Mutating a minibinder against a JAB domain-containing protein

The target is a JAB domain-containing protein from Candidatus Methanomassiliicoccus intestinalis.

Target sequence: MNRKRIWAIDVGLIESFNESAKASSPNEFASAMREENGVLTELVFLPGSIGSFTSATVPLHMLPIDFSLAGTVHSHPGYSNRPSDEDLHLFGSFGKVHIITCMPYDITSWRSYDKDGNEIKLEIVDI

Starting binder sequence: QLEENLTPEEREDLREDYRDLLGQAFLVFPGAKTVTFEIDGVNFTANSSPKSQLKAVEEALDYIFAKKLFVPAEKPAYQITVIAN

Predicted starting complex, target first:
């Protein structure tokens, strides 16, 4: 079991999610994030839809579960990086740390939240 | 059973691991109309809404831990089936 607290974020990750948000604007960008030793390090592209099946029935352990996923990041097309009710529901379903970035999509325009939607502070590191 | 050997902290950590495992099912099947967790013959179904997904995860977790059906998260195999439609 991984019990490490998420305490930091790599500056390169912030640059990456903000560039992705700019490229997606005015559409929202969303991704999972990987951690290493309590540091958020990189985006993880979510799998594509498998909705062409009439059904999929699999034991939980056979899903492509990634235990290094620490949470999610998404962008808002406006100037608010505060969570909506839908965001709070998603935060509650998965992950330890969640980031919302907003316009102008820079080093200052993001916030981080725990699974309950409480704002948390992450140190910015350069690794 | 594993719960008999777990501290309260270990049990809470295991619950969070199960939450993350169940929650990743929605990431794997993002286009599904429904996702169901079948646990010991009992179904917990979510539609595509975030609220429904949270409710299904929470109800499944409550059931798993009330019935003491948990195993270490890295070996969750035999008790939980994911059904996506």
């Amino acid at each position: 079991m991984n019990r490490k607290r998420i305490w930091a974020i790599d500056v390169g990750l912030i640059e990456s999610f903000n560039e992705s948000a700019k490229a997606s604007s005015p559409n929202e960008f969303a991704s999972a994030m990987r951690e290493e030793n309590g540091v958020l390090t990189e985006l993880v592209f979510l799998p594509g839809s498998i909705g062409s099946f009439t059904s999929a029935t699999v034991p939980l352990h056979m899903l492509p579960i990634d235990f290094s996923l620490a949470g999610t990041v998404h962008s808002h097309p406006g100037y608010s990086n505060r969570p909506s009710d839908e965001d709070l529901h998603l935060f509650g379903s998965f992950g330890k740390v969640h980031i919302i970035t907003c316009m102008p999509y820079d080093i200052t325009s993001w916030r981080s939240y725990d699974k309950d939607g409480n704002e948390i502070k992450l140190e910015i590191v350069d690794i | 059973q594993l719960e008999e050997n777990l501290t309260p902290e270990e049990r809470e950590d295991l619950r969070e691991d199960y939450r993350d495992l169940l929650g990743q099912a929605f990431l794997v099947f993002p286009g599904a109309k429904t996702v169901t967790f079948e646990i010991d013959g009992v179904n917990f179904t979510a539609n595509s809404s975030p609220k429904s997904q949270l409710k299904a995860v929470e109800e499944a977790l409550d059931y798993i831990f009330a019935k003491k059906l948990f195993v270490p998260a890295e070996k969750p195999a035999y008790q939980i089936t994911v059904i996506a439609n």

All structures and outcomes described here are computer predictions, not measurements.

1. Problem: How does the starting binder respond to Glu16→Asp in helix 1 and Phe29→Trp in the following loop? Solution: The variant is predicted to bind far worse and is discarded. In the parent sequence, Glu16 rests against target Lys115, and Phe29 fits among target Ile50, Ala56 and Leu63. The larger indole may overfill that hydrophobic patch, but the variant cannot be placed reliably on the target, so the cause is uncertain.

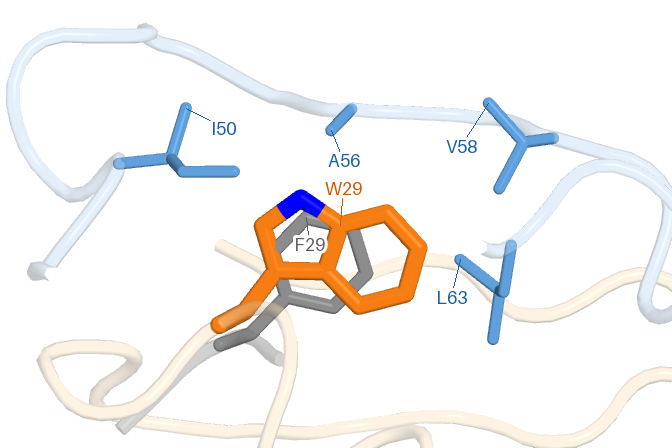
Phe29→Trp overlaid on the earlier pose, with the old side chain gray, the new one orange and target Ile50, Ala56, Val58 and Leu63 blue. These views use one predicted model apiece and draw its polar contacts as dashes; the text follows the consensus of the predictions, so the two can differ.

2. Problem: What follows from Pro76→Leu in helix 3 and Asn85→Gln at the end of strand 3? Solution: The pair is predicted to improve binding and becomes the parent sequence. Leu76 gives up proline's contact with target His61, and Gln85 only grazes target Thr54 and Ser55. Elsewhere, binder Asp20 gains a salt bridge to target Lys96, and binder Val28 meets target Ile50. The benefit may be indirect, perhaps because removing proline relaxes the helix.

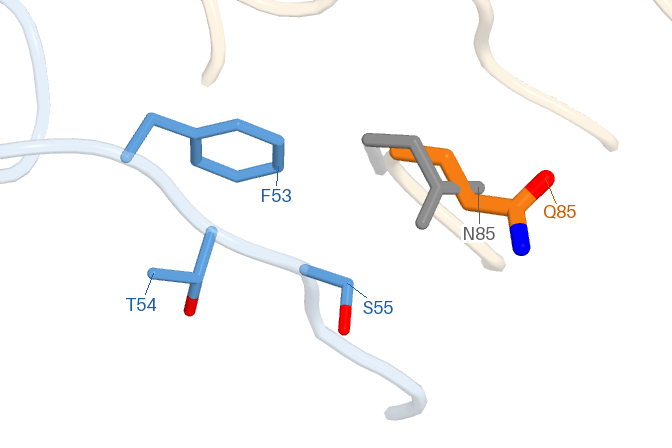
Asn85→Gln beside target Phe53, Thr54 and Ser55.

3. Problem: What do Glu74→Asp in helix 3 and Gln85→Leu in strand 3 do? Solution: They are predicted to be tolerated without benefit, so the parent sequence stays. The shorter Asp74 no longer reaches target Phe67, while Leu85 merely brushes target Phe53, Thr54 and Ser55, probably burying little of its nonpolar surface. Target Arg3 switches its salt bridge from binder Asp13 to Asp20.

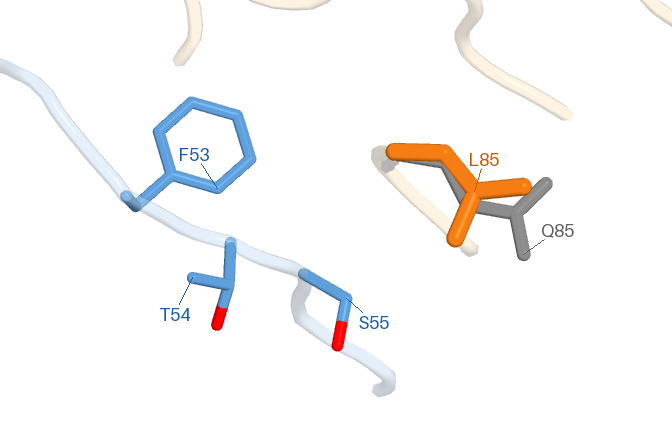
Gln85→Leu near target Phe53, Thr54 and Ser55.

4. Problem: How does a variant with Gln24→Arg in helix 1 and Val82→Pro in strand 3 fare? Solution: It is predicted to bind much worse, has no dependable bound model and is dropped. Binder Gln24 normally lies against target Ile65 and Phe94 and hydrogen bonds to the Asp66 backbone, a site that may not accept a long, charged arginine. Binder Val82 pairs backbone to backbone with target Val58, and proline lacks the amide hydrogen used in strand pairing. Either mutation could be responsible.

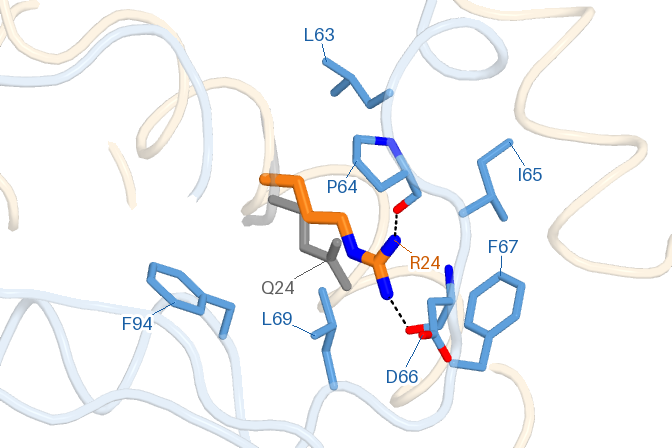
Gln24→Arg among target residues including Ile65, Asp66, Leu69 and Phe94.

5. Problem: What happens when helix 1 carries Glu16→Asp and Val28→Leu? Solution: Binding is predicted to improve, and both mutations are kept. Leu28 retains valine's contact with target Pro64 and exchanges target Ile50 for Leu63, so its extra reach may suit this hydrophobic loop. Asp16 loses target Arg3 and scarcely reaches Lys115, making leucine the likelier contributor. The acceptance of Asp16 here also casts suspicion on Trp29 in variant 1.

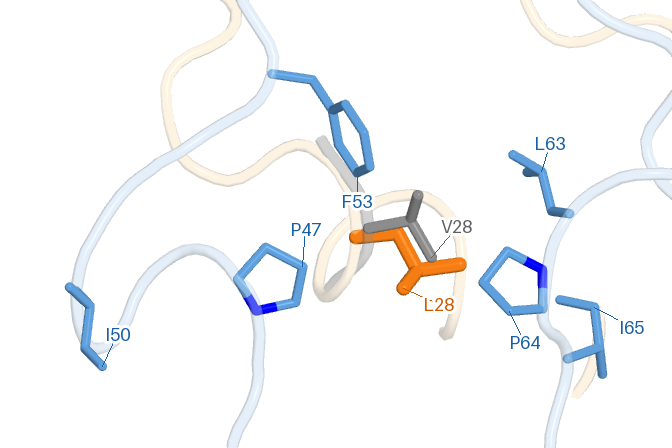
Val28→Leu with nearby target residues including Ile50, Leu63 and Pro64.

6. Problem: What is the effect of Glu3→Leu in the N-terminal loop with Ala25→Ile in helix 1? Solution: The combination is predicted to be advantageous and joins the parent sequence. Ile25 reaches target Leu60, whereas alanine has no lasting partner. Binder Arg19 also gains contact with target Phe94 and hydrogen bonds to the Phe91 and Gly95 backbones. Position 3 stays off the interface, so the added hydrophobic packing at 25 is the more plausible cause, though it is not tested alone.

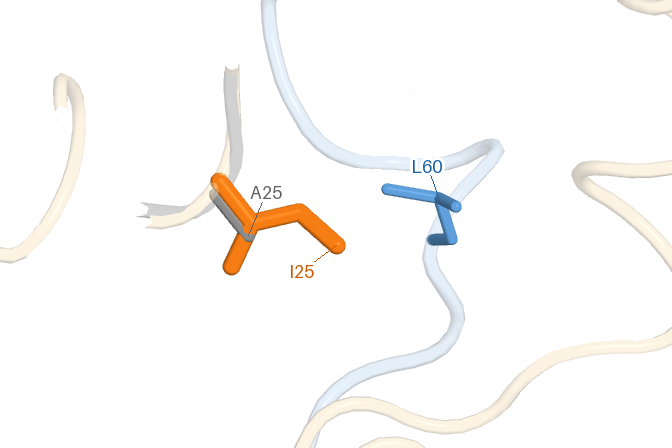
Ala25→Ile next to target Leu60.

7. Problem: What comes of Asp20→Tyr in helix 1 and Pro50→Arg in helix 2? Solution: They are predicted to impair binding severely and are rejected. Asp20 forms a salt bridge with target Lys96 and a hydrogen bond to the Gly95 backbone. Tyrosine loses both, bonding instead to the backbones of target Asp66 and Leu69. Arg50 keeps proline's partners, target Glu86 and Leu90, which suggests that the missing carboxylate is the greater cost.

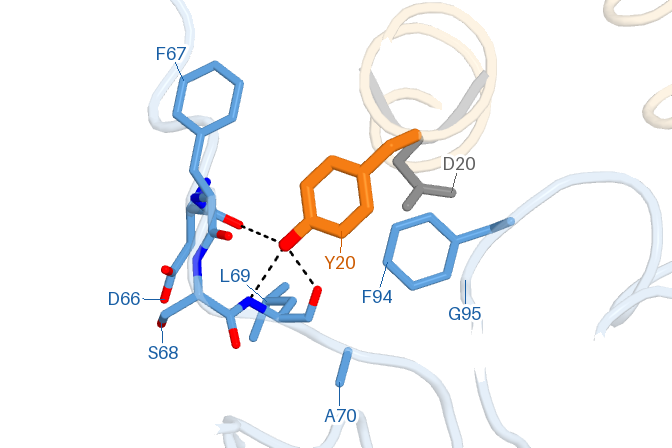
Asp20→Tyr amid target residues including Asp66, Phe67, Leu69, Phe94 and Gly95.

8. Problem: How do two aromatic mutations in helix 1, Gln24→Tyr and Leu28→Phe, affect the binder? Solution: It is predicted to bind far worse, and neither is kept. Tyr24 hydrogen bonds to the backbone of target Gly71 in place of Asp66, while Phe28 leaves target Leu63 and reaches Val44, Leu46 and Ile65. The binder shifts, and its Arg19 loses hydrogen bonds to target Phe91 and Gly92. The rings may find new partners only by displacing the helix.

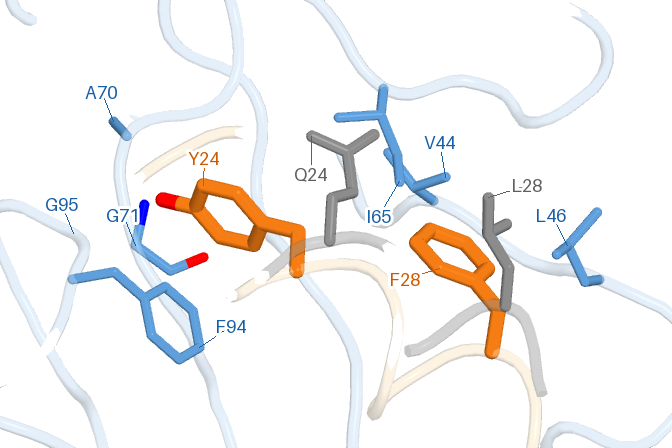
Gln24→Tyr and Leu28→Phe with target residues including Val44, Leu46, Ile65, Gly71 and Phe94.

9. Problem: What results from Asn47→Asp in a loop and Tyr78→Ile in helix 3? Solution: Predicted binding is about the same, and the parent sequence stands. Position 47 has no stable target contact in either form. Ile78 trades tyrosine's contact with target His61 for packing and a backbone hydrogen bond with Leu60, but binder Ala77 loses its hold on both target residues. Gain and loss seem to cancel.

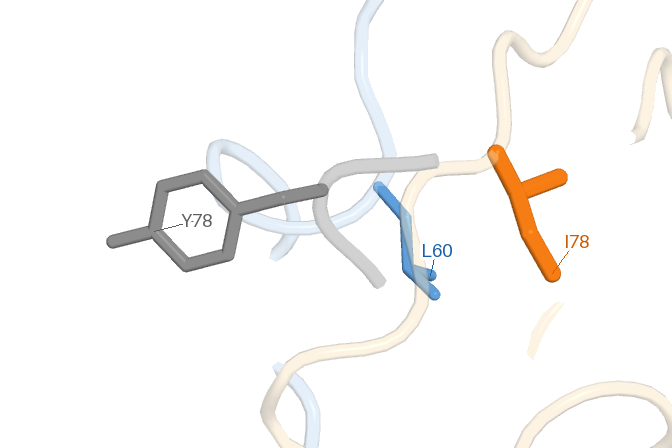
Tyr78→Ile beside target Leu60, with the old binder overlaid on the new pose.

10. Problem: What if Tyr78→Ile comes with Asp16→Glu in helix 1? Solution: This pairing is also predicted to be tolerated, and it is not adopted. Ile78 again bonds to target Leu60 as binder Ala77 lets go, supporting the idea of an even exchange. The longer Glu16 settles against target Lys115 with no evident reward.

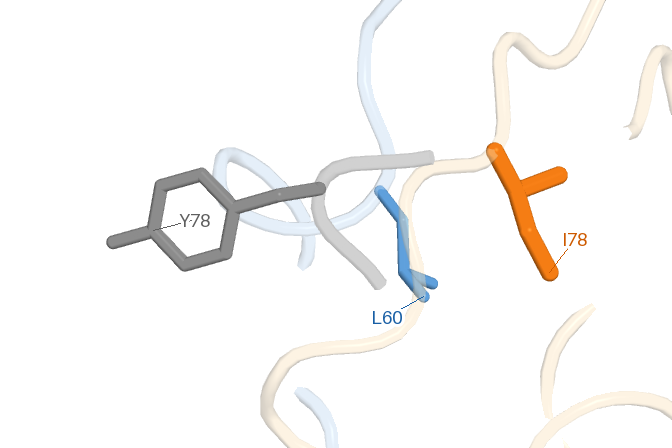
Tyr78→Ile and target Leu60, with the earlier binder superimposed on this variant's pose.

11. Problem: How does Asp16→Glu behave alongside Gln79→Glu in helix 3? Solution: The variant is predicted to bind much like the parent sequence, which is retained. Glu16 touches target Arg3 and forms a salt bridge with Lys115, while position 79 stays free of the target. A salt bridge near the rim may add little because water competes for both charges.

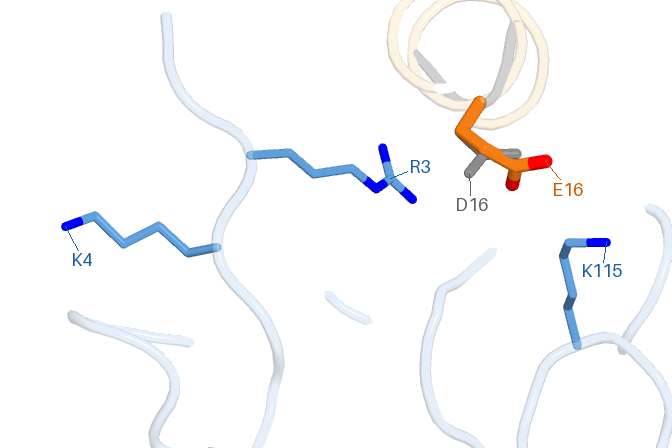
Asp16→Glu near target Arg3, Lys4 and Lys115.

12. Problem: What do Gly23→Ser in helix 1 and Glu74→Ile in helix 3 bring? Solution: They are predicted to be highly damaging and are discarded. Gly23 sits just within reach of target Ser93 and Phe94, where even a small side chain might crowd the interface. Glu74 lies against target Phe67, although variant 3 loses that contact harmlessly. Branched isoleucine could instead disturb helix 3, and without a credible bound structure the two explanations remain open.

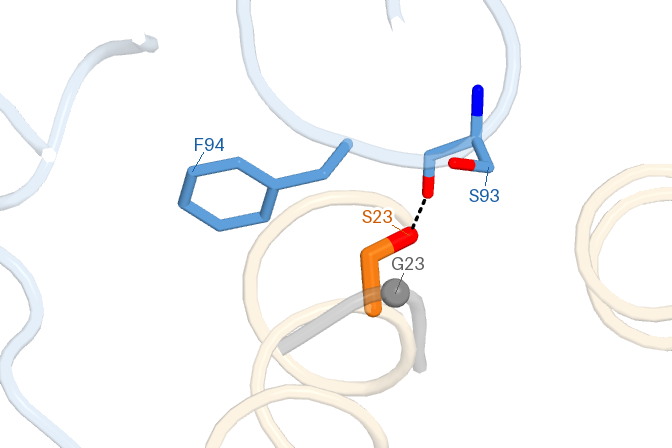
Gly23→Ser facing target Ser93 and Phe94.

13. Problem: What is the outcome of Asp13→Glu and Asp20→Ile, both in helix 1? Solution: Binding is predicted to be greatly impaired, so the parent sequence stays. Glu13 only skims the target's N-terminus. Ile20 touches target Phe67 and Lys96, but its hydrocarbon side chain can form neither the Lys96 salt bridge nor the Gly95 hydrogen bond. Binder Arg19 also loses its bonds to target Phe91 and Gly95. As in variant 7, extra packing appears a poor substitute for these polar links.

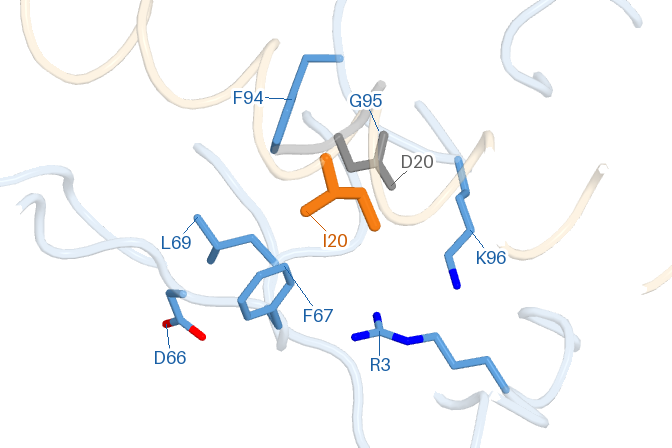
Asp20→Ile among target residues including Phe67, Phe94, Gly95 and Lys96.

14. Problem: How do Leu2→Ile in the N-terminal loop and Gln79→Glu in helix 3 turn out? Solution: They are predicted to be neutral and are not carried forward. Neither position engages the target consistently before or after, which probably explains the indifference. A new contact between binder Leu21 and target Phe67 brings no clear gain.

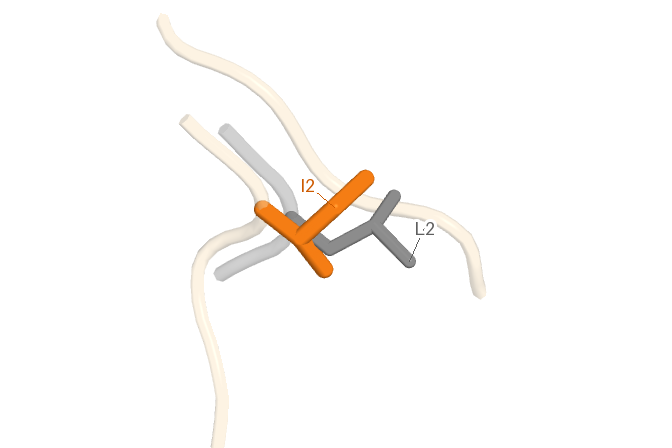
Leu2→Ile, with no target residue near enough to draw.

15. Problem: What happens with Asp13→Glu in helix 1 and Gln85→Asn in strand 3? Solution: Predicted binding hardly changes, and the parent sequence remains. Glu13 leans on target Arg3, while Asn85 makes only glancing contact with target Thr54 and Ser55. Tolerance of Glu13 points to Ile20 as the trouble in variant 13. Restoring Asn85 at no apparent cost likewise hints that Leu76 matters more in variant 2.

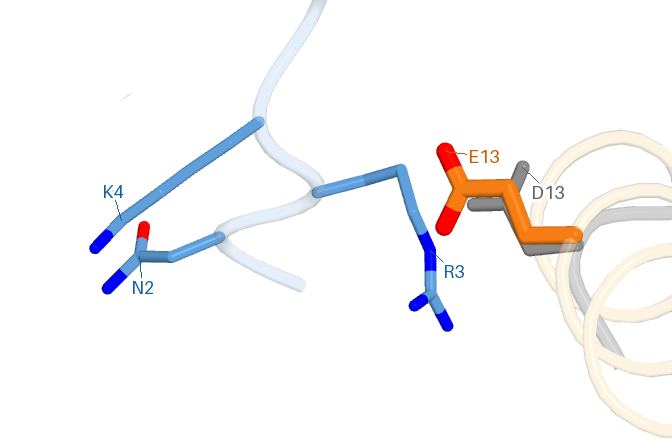
Asp13→Glu beside target Asn2, Arg3 and Lys4.

16. Problem: What follows from Gln24→Asn in helix 1 and Gln53→Tyr in helix 2? Solution: The variant is predicted to bind far worse and is set aside. Gln24 nestles among target Ile65, Asp66, Leu69 and Phe94, and asparagine, one methylene shorter, may miss the hydrogen bond to the Asp66 backbone. Gln53 lightly meets target Leu90 and Ser93, where tyrosine might be too bulky. No trustworthy complex emerges to settle the matter.

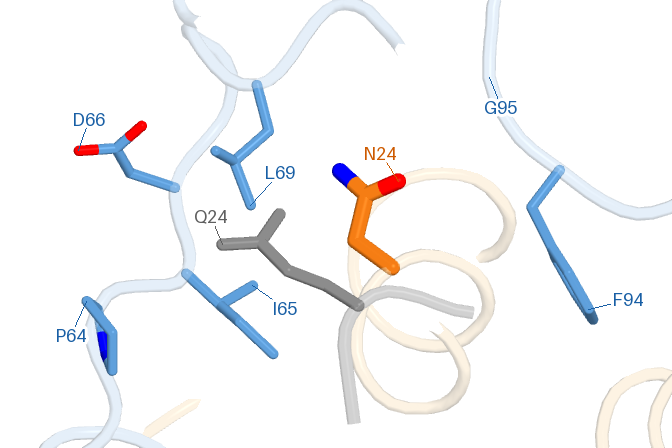
Gln24→Asn with target residues including Ile65, Asp66, Leu69 and Phe94.

17. Problem: How does the binder take Ala77→Val in helix 3 and Gln85→Phe in strand 3? Solution: The mutations are predicted to be tolerated but give no advantage and are not kept. Val77 preserves alanine's packing against target Leu60 and His61 and its backbone hydrogen bond with His61, a link that needs no particular side chain. Phe85 rests on target Ser55, a small polar residue that probably offers a ring little.

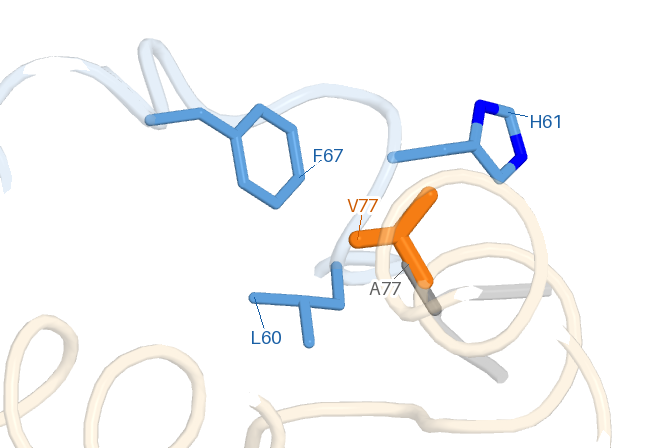
Ala77→Val near target Leu60, His61 and Phe67.

The best design overall is variant 6, which carries Glu3→Leu, Glu16→Asp, Ala25→Ile, Val28→Leu, Pro76→Leu and Asn85→Gln. It is predicted to bind far better than the starting binder, and its interface is modelled with confidence.

Final binder sequence: QLLENLTPEEREDLRDDYRDLLGQIFLLFPGAKTVTFEIDGVNFTANSSPKSQLKAVEEALDYIFAKKLFVPAEKLAYQITVIAQ

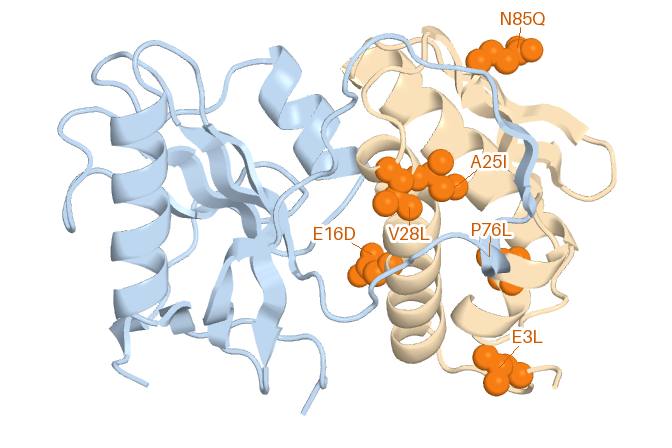
The whole final complex, with the target pale blue, the binder pale orange and the side chains that differ from the start as orange spheres.

Against this target, the predictions favor a first helix with precise polar anchors. Binder Arg19 hydrogen bonds to the backbone of target Phe91, Gly92 and Gly95, binder Asp20 engages target Gly95 and Lys96, and binder Gln24 reaches the backbone of target Asp66. Beside these anchors they favor medium aliphatic side chains, with Ile25 on target Leu60 and Leu28 on target Leu63 and Pro64, while binder Phe29 also covers Leu63.

The favored models also keep a run of backbone hydrogen bonds, from binder Ala77, Ile80, Val82 and Ala84 to target His61, Leu60, Val58 and Ala56, respectively. Binder positions 2, 13, 16, 47, 79 and 85 accept the mutations tried with little apparent effect.

The predictions disfavor replacing Asp20 or Gln24, enlarging Gly23, putting bulkier aromatics at 28 or 29, and placing proline in the pairing strand. Each of these cautions is inferred from mutations made in pairs, but together they suggest preserving the polar anchors and backbone pairing while adding hydrophobic bulk in small steps.